Interviewer: The target is the N-terminal domain of a Streptomyces resolvase: MWGAAVEGRHEKGASAEPGASVHRLDGRADGAETRRAVLYLALRAVRDAPARQAADRDAALLWCSREHVALHADDVCEDDAPEVRLHRRAGWRRVRALVREGAVAVVLVPDPLYLSIDGRARRDAEDDVRSDGGELVYLRTL

The starting nanobody, numbered sequentially along its chain, is: QVQLQESGGGLVQAGGSLRLSCAASGNTSSINVMGWYRQAPGKEREFVAAITLGGRTNYADSVKGRFTISRDNAKNTVYLQMNSLKPEDTAVYYCASGGFRYWGQGTQVTVSS

Computed backbone of the complex, before any changes:
Amino acid sequence: MWGAAVEGRHEKGASAEPGASVHRLDGRADGAETRRAVLYLALRAVRDAPARQAADRDAALLWCSREHVALHADDVCEDDAPEVRLHRRAGWRRVRALVREGAVAVVLVPDPLYLSIDGRARRDAEDDVRSDGGELVYLRTL
Amino acid sequence: QVQLQESGGGLVQAGGSLRLSCAASGNTSSINVMGWYRQAPGKEREFVAAITLGGRTNYADSVKGRFTISRDNAKNTVYLQMNSLKPEDTAVYYCASGGFRYWGQGTQVTVSS
């Protein structure tokens, strides 16, 4: 049975060899590095947290598989019972740090309400991630 | 240290079926999602289907309803059942683990009209 593992940096595959049935063994067409994502989870209710977290993790894995984006086991940031103001959340600060340092390019947020019920606050968060050099993607819509 | 080995490719007439297999060996505890990708000559590699440990799946629109991804936990193997095959399904099919750290060598599928 497969499980999650810690993985640091995606390494490039070897050059194609004569007689190989594929153009590139690592699956990249032009040598560009695969973008990496971080998954942000903000848990509010204890009773439904495990089922919601499992669904959120699966949604992120499937989105990344479809979009050819790498999501590693260590690239999950969580806030349990999160503070209303995003800048005070430890998990959210870690997300932004990962984007600023270039470790990830995509921020996955399963539910816009994980950030805020306030639409302006959500747009500010999107702008902040963009200003940090990343892209914020919601897996579900309101 | 994971090795992925595809099998089951071949030549088939349009409308036919094939079943691809991807056997994973080595330290497979690092694998939480497996996907199938394909590359036709002169085209970029494209997503076909993926399955998580929880059994949730996703498919490319072009194969939805015709292809089914499944897994056998006991064998550490993922399958792609391909039905109602069309000439445009002709490609080298690859399996890959999540994170794209591990890829198979690919198996050729050729669908003749």
């Amino acid at each position: 049975m497969w499980g999650a593992a810690v993985e640091g940096r995606h390494e490039k595959g070897a050059s194609a060899e004569p007689g190989a049935s594929v153009h590139r063994l690592d699956g990249r067409a032009d040598g560009a590095e695969t973008r990496r994502a971080v998954l942000y989870l903000a848990l509010r209710a204890v009773r439904d947290a495990p089922a919601r977290q499992a669904a959120d993790r699966d949604a992120a894995l499937l989105w990344c598989s479809r979009e050819h984006v790498a999501l590693h086991a260590d690239d999950v940031c969580e806030d349990d019972a999160p503070e209303v103001r995003l800048h005070r959340r430890a998990g959210w600060r870690r997300v932004r740090a990962l984007v600023r340092e270039g470790a990830v390019a995509v921020v996955l947020v399963p539910d816009p309400l994980y950030l805020s019920i306030d639409g302006r606050a959500r747009r500010d968060a999107e702008d902040d991630v963009r200003s940090d050099g990343g892209e914020l993607v919601y897996l579900r819509t309101l | 240290q994971v090795q992925l080995q595809e099998s089951g490719g071949g030549l088939v007439q349009a409308g036919g079926s094939l079943r691809l297999s991807c056997a994973a060996s080595g330290n497979t505890s690092s694998i939480n999602v497996m996907g199938w990708y394909r590359q036709a000559p002169g085209k970029e590699r494209e997503f076909v289907a993926a399955i998580t440990l929880g059994g949730r799946t996703n498919y490319a629109d072009s194969v939805k309803g015709r292809f089914t991804i499944s897994r056998d936990n006991a064998k550490n193997t993922v399958y792609l059942q391909m039905n109602s095959l069309k000439p445009e399904d002709t490609a080298v099919y690859y399996c890959a683990s999540g994170g794209f750290r591990y890829w198979g060598q690919g198996t050729q599928v050729t669908v003749s009209s």

Designer: All structures and binding outcomes here are computed predictions, not measurements.

Interviewer: What does p.Arg101Ile do in the binder's CDR3?

Designer: Arg101 only grazes target Glu7 and His10. The mutant ranks higher and becomes the incumbent. Ile101 brushes target Pro18, the binder shifts, and its Leu53 leaves target Met1. These light contacts don't explain the gain.

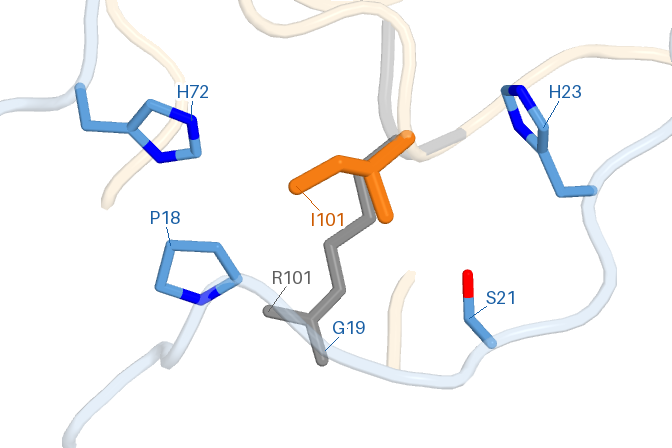
The p.Arg101Ile site, with the old side chain gray, the new one orange, and target residues including Pro18 and His72 blue. Each close-up shows one of several predicted models, with close polar atoms joined by dashes; the text counts only contacts that most of the models share.

Interviewer: And p.Phe100Lys, next door?

Designer: Phe100 rests against target Thr34, Ser65, His68 and Val69. Predicted affinity decreases sharply, and no reliable binding pose emerges. Lysine probably puts a charge where a nonpolar side chain packs better.

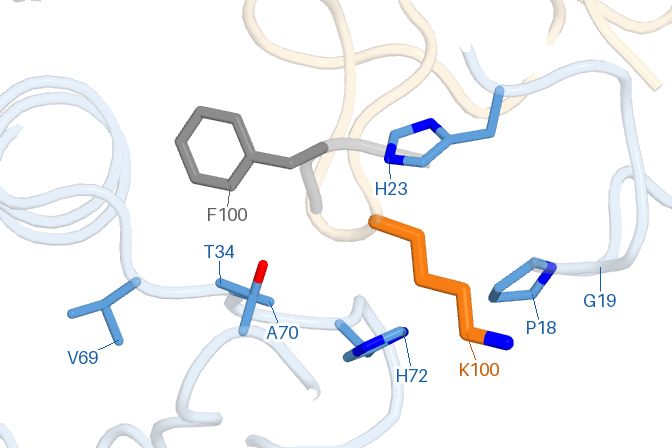
The change p.Phe100Lys, with target Thr34, Val69 and Ala70.

Interviewer: What about p.Thr28Leu in CDR1?

Designer: Thr28 has no consistent target contact in the incumbent. The mutant ranks far lower. The binder moves, but Leu28 finds no steady partner either, so the contacts leave this unexplained.

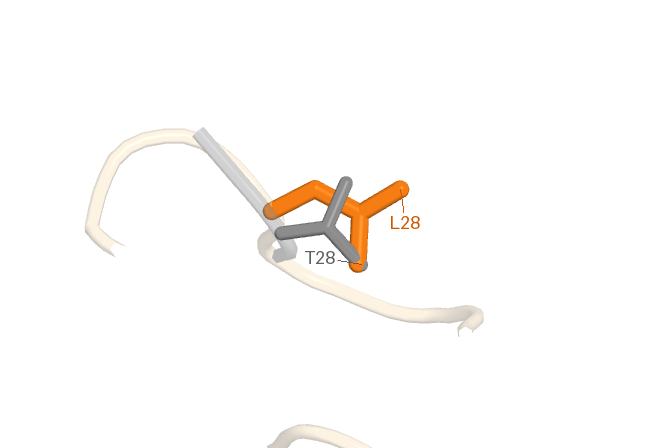
The change p.Thr28Leu, with no target residue near enough to draw.

Interviewer: How does p.Thr57Ile/p.Asn58Tyr/p.Tyr102Asn fare?

Designer: In CDR2, Asn58 lies against target Leu62, which Thr57 just reaches; in CDR3, Tyr102 skims target Pro18. The combination is expected to hurt badly, and the binder cannot be placed with confidence. Crowding by Tyr58 is plausible, though this mutant doesn't separate the changes.

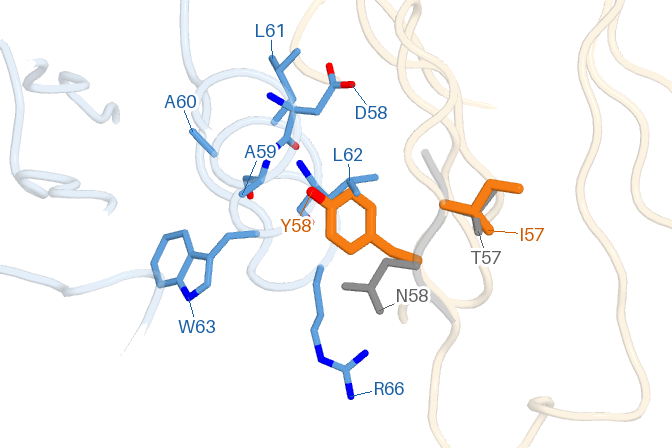
The changes p.Thr57Ile/p.Asn58Tyr, with target Leu62 and Arg66.

Interviewer: What happens with p.Thr28Leu/p.Gly99Thr?

Designer: Thr28 lacks a steady contact, and Gly99 in CDR3 grazes target Ala70. Predicted affinity increases, and both changes carry forward. In a shifted pose, Thr99 meets target His72 and binder Phe100 gains target Ala70, while Leu28 stays unengaged. Since p.Thr28Leu alone ranks far lower, the credit appears to belong to threonine, which offers a packing surface that glycine lacks.

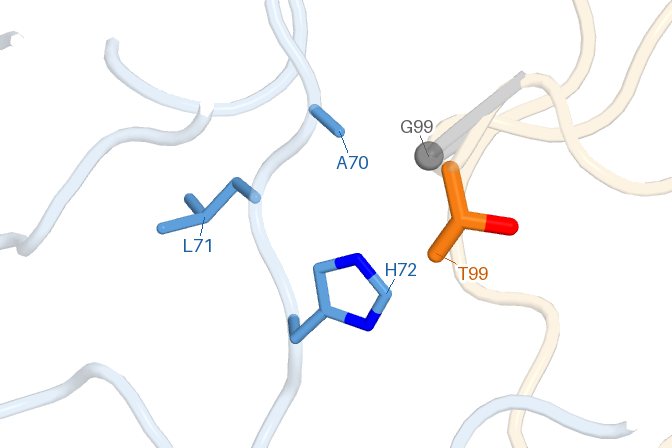
The change p.Gly99Thr, with target Ala70, Leu71 and His72.

Interviewer: And p.Thr99Tyr/p.Phe100Thr?

Designer: Thr99 sits against target His72, and Phe100 covers target Ser65, His68, Val69 and Ala70. This mutant is expected to be a much weaker binder, with no dependable pose. Tyrosine may be too large at 99, or threonine too polar at 100.

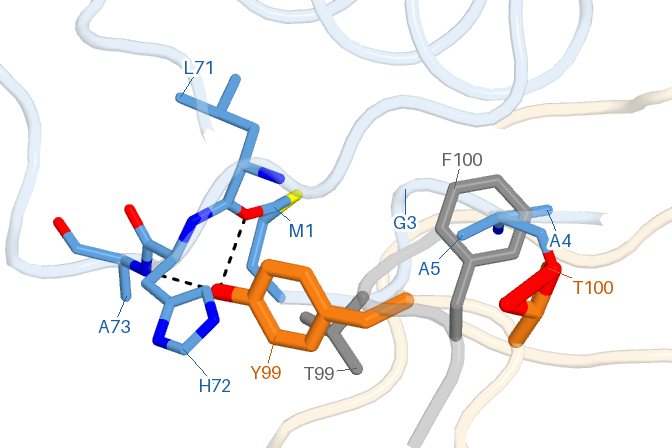
The changes p.Thr99Tyr/p.Phe100Thr, with target Leu71, His72 and Ala73.

Interviewer: Where does p.Asn58Val/p.Tyr102Leu land?

Designer: Asn58 contacts target Leu62 and hydrogen-bonds to target Arg66; Tyr102 has no regular partner. The ranking is essentially unchanged, so the incumbent stays. The pose shifts, with Val58 keeping the Leu62 contact and Leu102 unengaged. Nonpolar packing by the compact valine may offset the lost hydrogen bond.

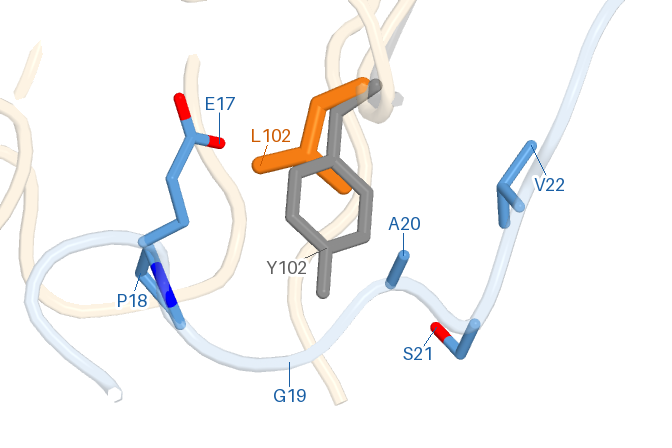
The change p.Tyr102Leu, with target Pro18, Ser21 and Val22.

Interviewer: What of p.Asn32Tyr/p.Ala50Trp/p.Phe100Tyr?

Designer: Asn32 in CDR1 leans on target Leu61, Ala50 in CDR2 lightly touches target Leu62 and Ser65, and Phe100 covers target Ser65 and His68 through Ala70. The set is predicted to destabilize the complex greatly, leaving its geometry uncertain. Every change adds bulk near the target helix, so crowding is likely, but no single culprit can be named.

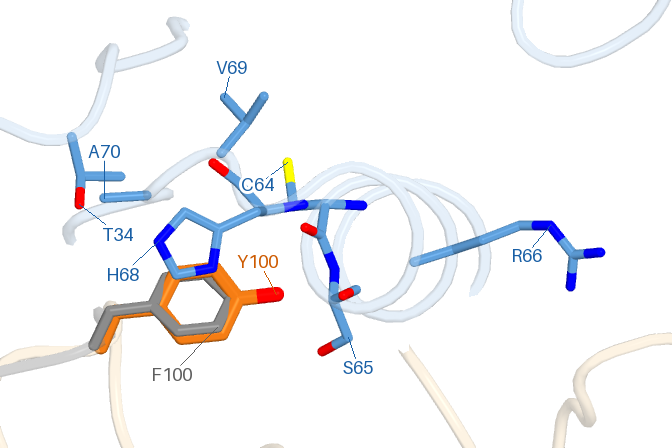
The change p.Phe100Tyr, with target Ser65, His68 and Val69.

Interviewer: How about p.Ser29Gly/p.Ala50Pro?

Designer: Ser29 in CDR1 brushes target Met1, as Ala50 does target Leu62 and Ser65. The mutant ranks far below the incumbent and has no trustworthy pose. Proline could distort the strand leading into CDR2, or glycine could loosen CDR1.

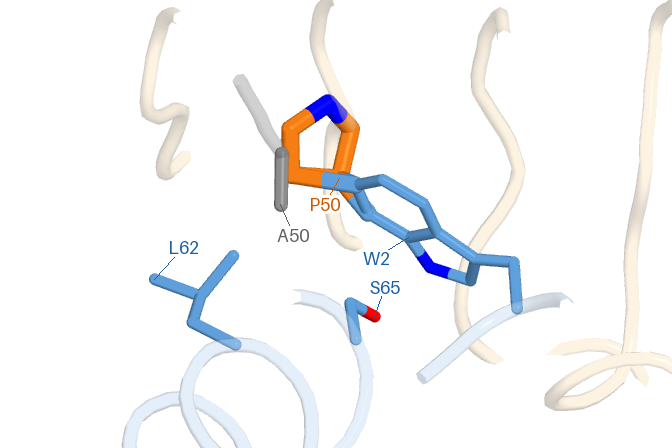
The change p.Ala50Pro, with target Trp2, Leu62 and Ser65.

Interviewer: What does p.Thr52His/p.Gly54Asn/p.Asn58Arg do in CDR2?

Designer: Thr52 hydrogen-bonds to target Asp58 and nestles against it, Leu61 and Leu62. Gly54 grazes the same aspartate, while binder Asn58 engages target Leu62 and Arg66. Predicted affinity decreases steeply, and the new contacts can't be assigned. Histidine may not fit threonine's place, and the new arginine may repel target Arg66.

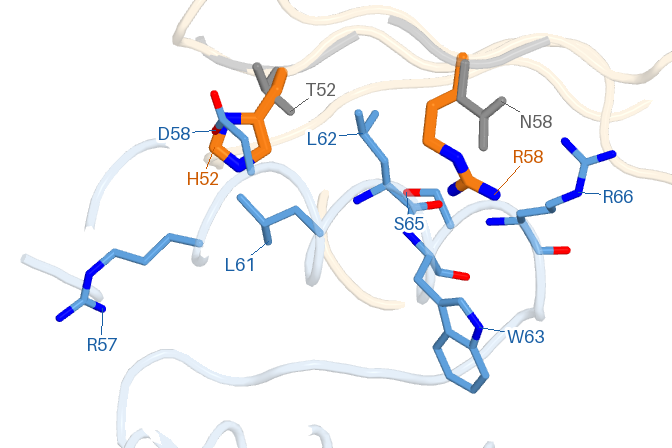
The changes p.Thr52His/p.Asn58Arg, with target Asp58, Leu62 and Arg66.

Interviewer: And p.Thr57Ala/p.Phe100Val/p.Ile101Thr?

Designer: Thr57 skims target Leu62, Ile101 skims target His72, and Phe100 lies across target Ser65, His68, Val69 and Ala70. This mutant is expected to be a stronger binder and becomes the incumbent. Ala57 still just reaches Leu62, Thr101 brushes Ala70 and His72, and Val100 keeps His68 and Val69.

The binder also resettles. Its Thr52 loses target Leu61, while its Thr99 leaves target His72, fits against Leu61 and Cys64, and hydrogen-bonds to the Val69 backbone. The smaller valine may let CDR3 sit closer, although none of the three changes is isolated.

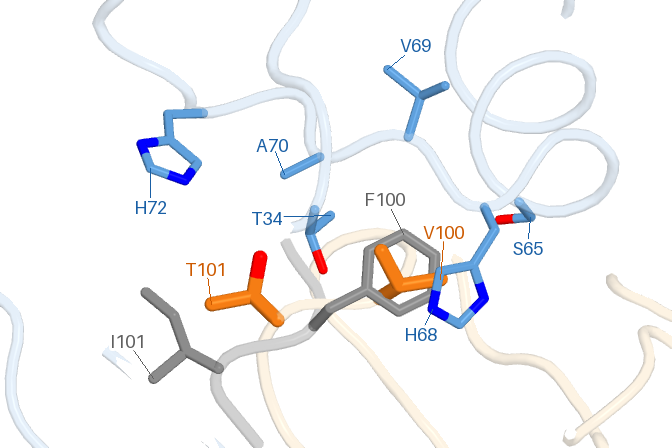
The changes p.Phe100Val/p.Ile101Thr, with target His68, Val69, Ala70 and His72.

Interviewer: What about p.Asn58Tyr by itself?

Designer: Binder Asn58 now rests on target Leu62 and hydrogen-bonds to its backbone. The change is expected to hurt severely, and no convincing pose remains. The ring probably neither fits beside the helix nor reproduces that bond. It may also have contributed to the earlier loss involving Tyr58.

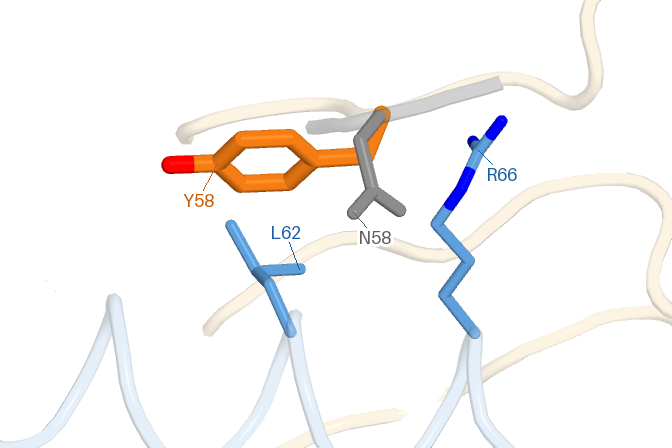
The change p.Asn58Tyr, with target Leu62 and Arg66.

Interviewer: How does p.Asn32Asp/p.Arg56Asp/p.Thr99Lys compare?

Designer: Asn32 touches target Leu61. Arg56 in CDR2 lies along target Ala55 and Asp58, forming a salt bridge with the latter. Thr99 contacts target Leu61 and Cys64 and hydrogen-bonds to the backbone of Val69 and Leu71. The mutant ranks much lower, with its placement unresolved. Asp56 would likely repel target Asp58, and the other changes put charges beside a leucine; any of these could contribute.

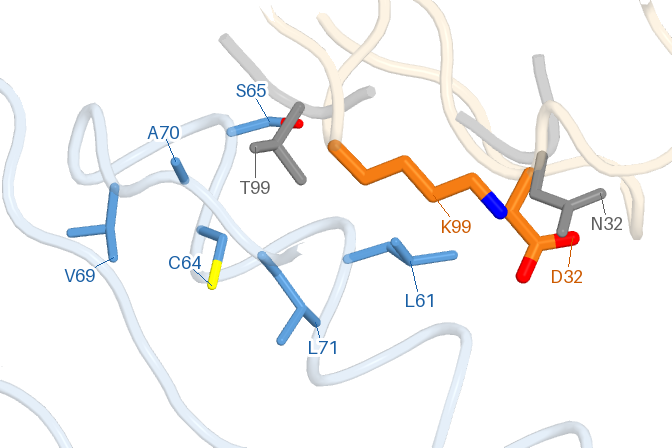
The changes p.Asn32Asp/p.Thr99Lys, with target Leu61, Cys64 and Val69.

Interviewer: And p.Arg56Phe/p.Thr99Phe/p.Thr101Ile?

Designer: Arg56 pairs with target Asp58, Thr99 sits between the target helix and the following loop, and Thr101 grazes target Ala70 and His72. These changes are predicted to destabilize the complex markedly, and the pose is undetermined. Phenylalanine can supply neither the salt bridge nor threonine's hydroxyl, which may explain the loss.

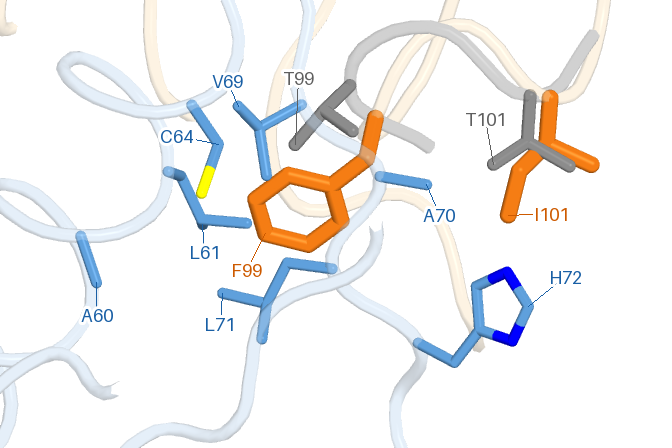
The changes p.Thr99Phe/p.Thr101Ile, with target Leu61, Cys64 and His72.

Interviewer: What happens with p.Thr99Gly?

Designer: Thr99 has its packing against target Leu61 and Cys64 and its bonds to the target loop's backbone. Predicted affinity decreases greatly. Gly99 merely brushes target Ser65, and the binder shifts: its Arg56 loses target Ala55 and the Asp58 salt bridge, and its Val100 loses target Val69. This single change suggests that Thr99 holds the wider interface in position.

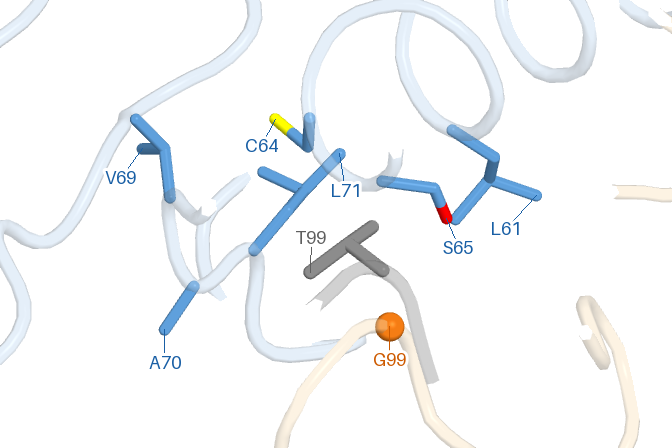
The change p.Thr99Gly, with target Leu61, Cys64, Ser65 and Val69.

Interviewer: What about p.Thr99Ile/p.Val100Leu?

Designer: Thr99 makes those same contacts, and Val100 sits against target His68 and Val69. The mutant is expected to be a far weaker binder, without a reliable pose. Isoleucine keeps threonine's branching but lacks its hydroxyl, and both new side chains are larger, so lost hydrogen bonding or crowding could be responsible.

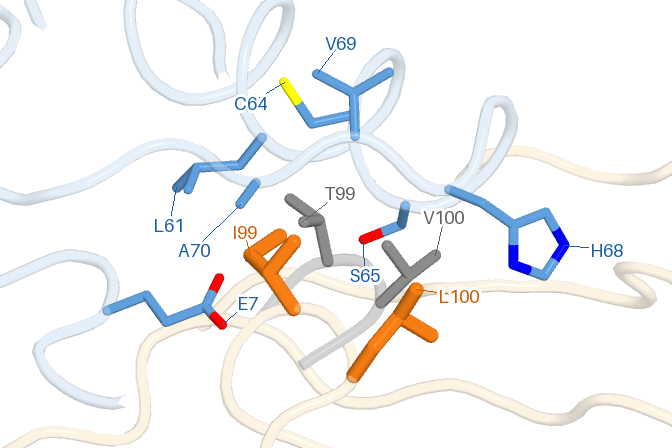
The changes p.Thr99Ile/p.Val100Leu, with target Leu61, Cys64, His68 and Val69.

Interviewer: Which design ranks highest overall?

Designer: The incumbent carrying p.Thr28Leu/p.Thr57Ala/p.Gly99Thr/p.Phe100Val/p.Arg101Thr ranks far higher than the start, and its interface is predicted with confidence. Its sequence is: QVQLQESGGGLVQAGGSLRLSCAASGNLSSINVMGWYRQAPGKEREFVAAITLGGRANYADSVKGRFTISRDNAKNTVYLQMNSLKPEDTAVYYCASGTVTYWGQGTQVTVSS

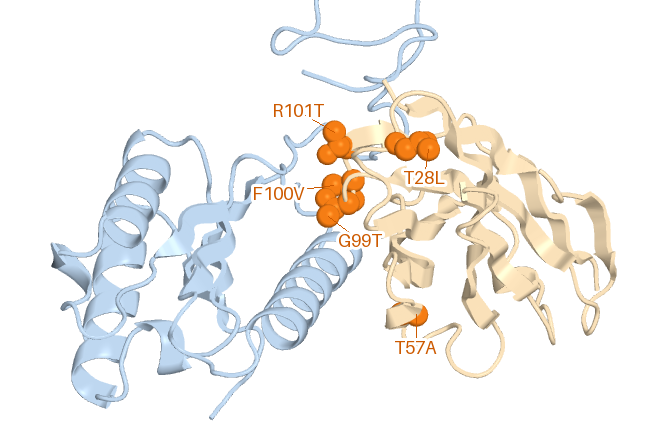
The whole final complex, with the target pale blue, the binder pale orange, and side chains that differ from the start as orange spheres.

Interviewer: What does this target want from a binder?

Designer: The predictions favor a close fit along the target's helix from Ala55 to Arg66 and the loop after it. The best-supported preference is threonine at binder position 99, small enough to pack by target Leu61 and Cys64 and able to hydrogen-bond to the loop backbone. Beside it, a nonpolar residue at 100, valine in the best design, covers target His68 and Val69.

In CDR2, they favor keeping Thr52's hydroxyl and Arg56's positive charge for target Asp58, though both are only changed in combinations. Binder position 58 suits a compact side chain against target Leu62: asparagine, or possibly valine.

The modelled interface also rests on binder Asn32 and Val33 against target Leu61, and on binder Tyr37, Phe47, Tyr59 and Asp61 around target Ser65 and Arg66, where Asp61 forms a salt bridge. Their individual contributions are untested.

The predictions disfavor glycine at 99, lysine at 100 and tyrosine at 58. Less certainly, they argue against extra bulk at 50, 52 or 99, proline at 50, and a negative charge facing target Asp58.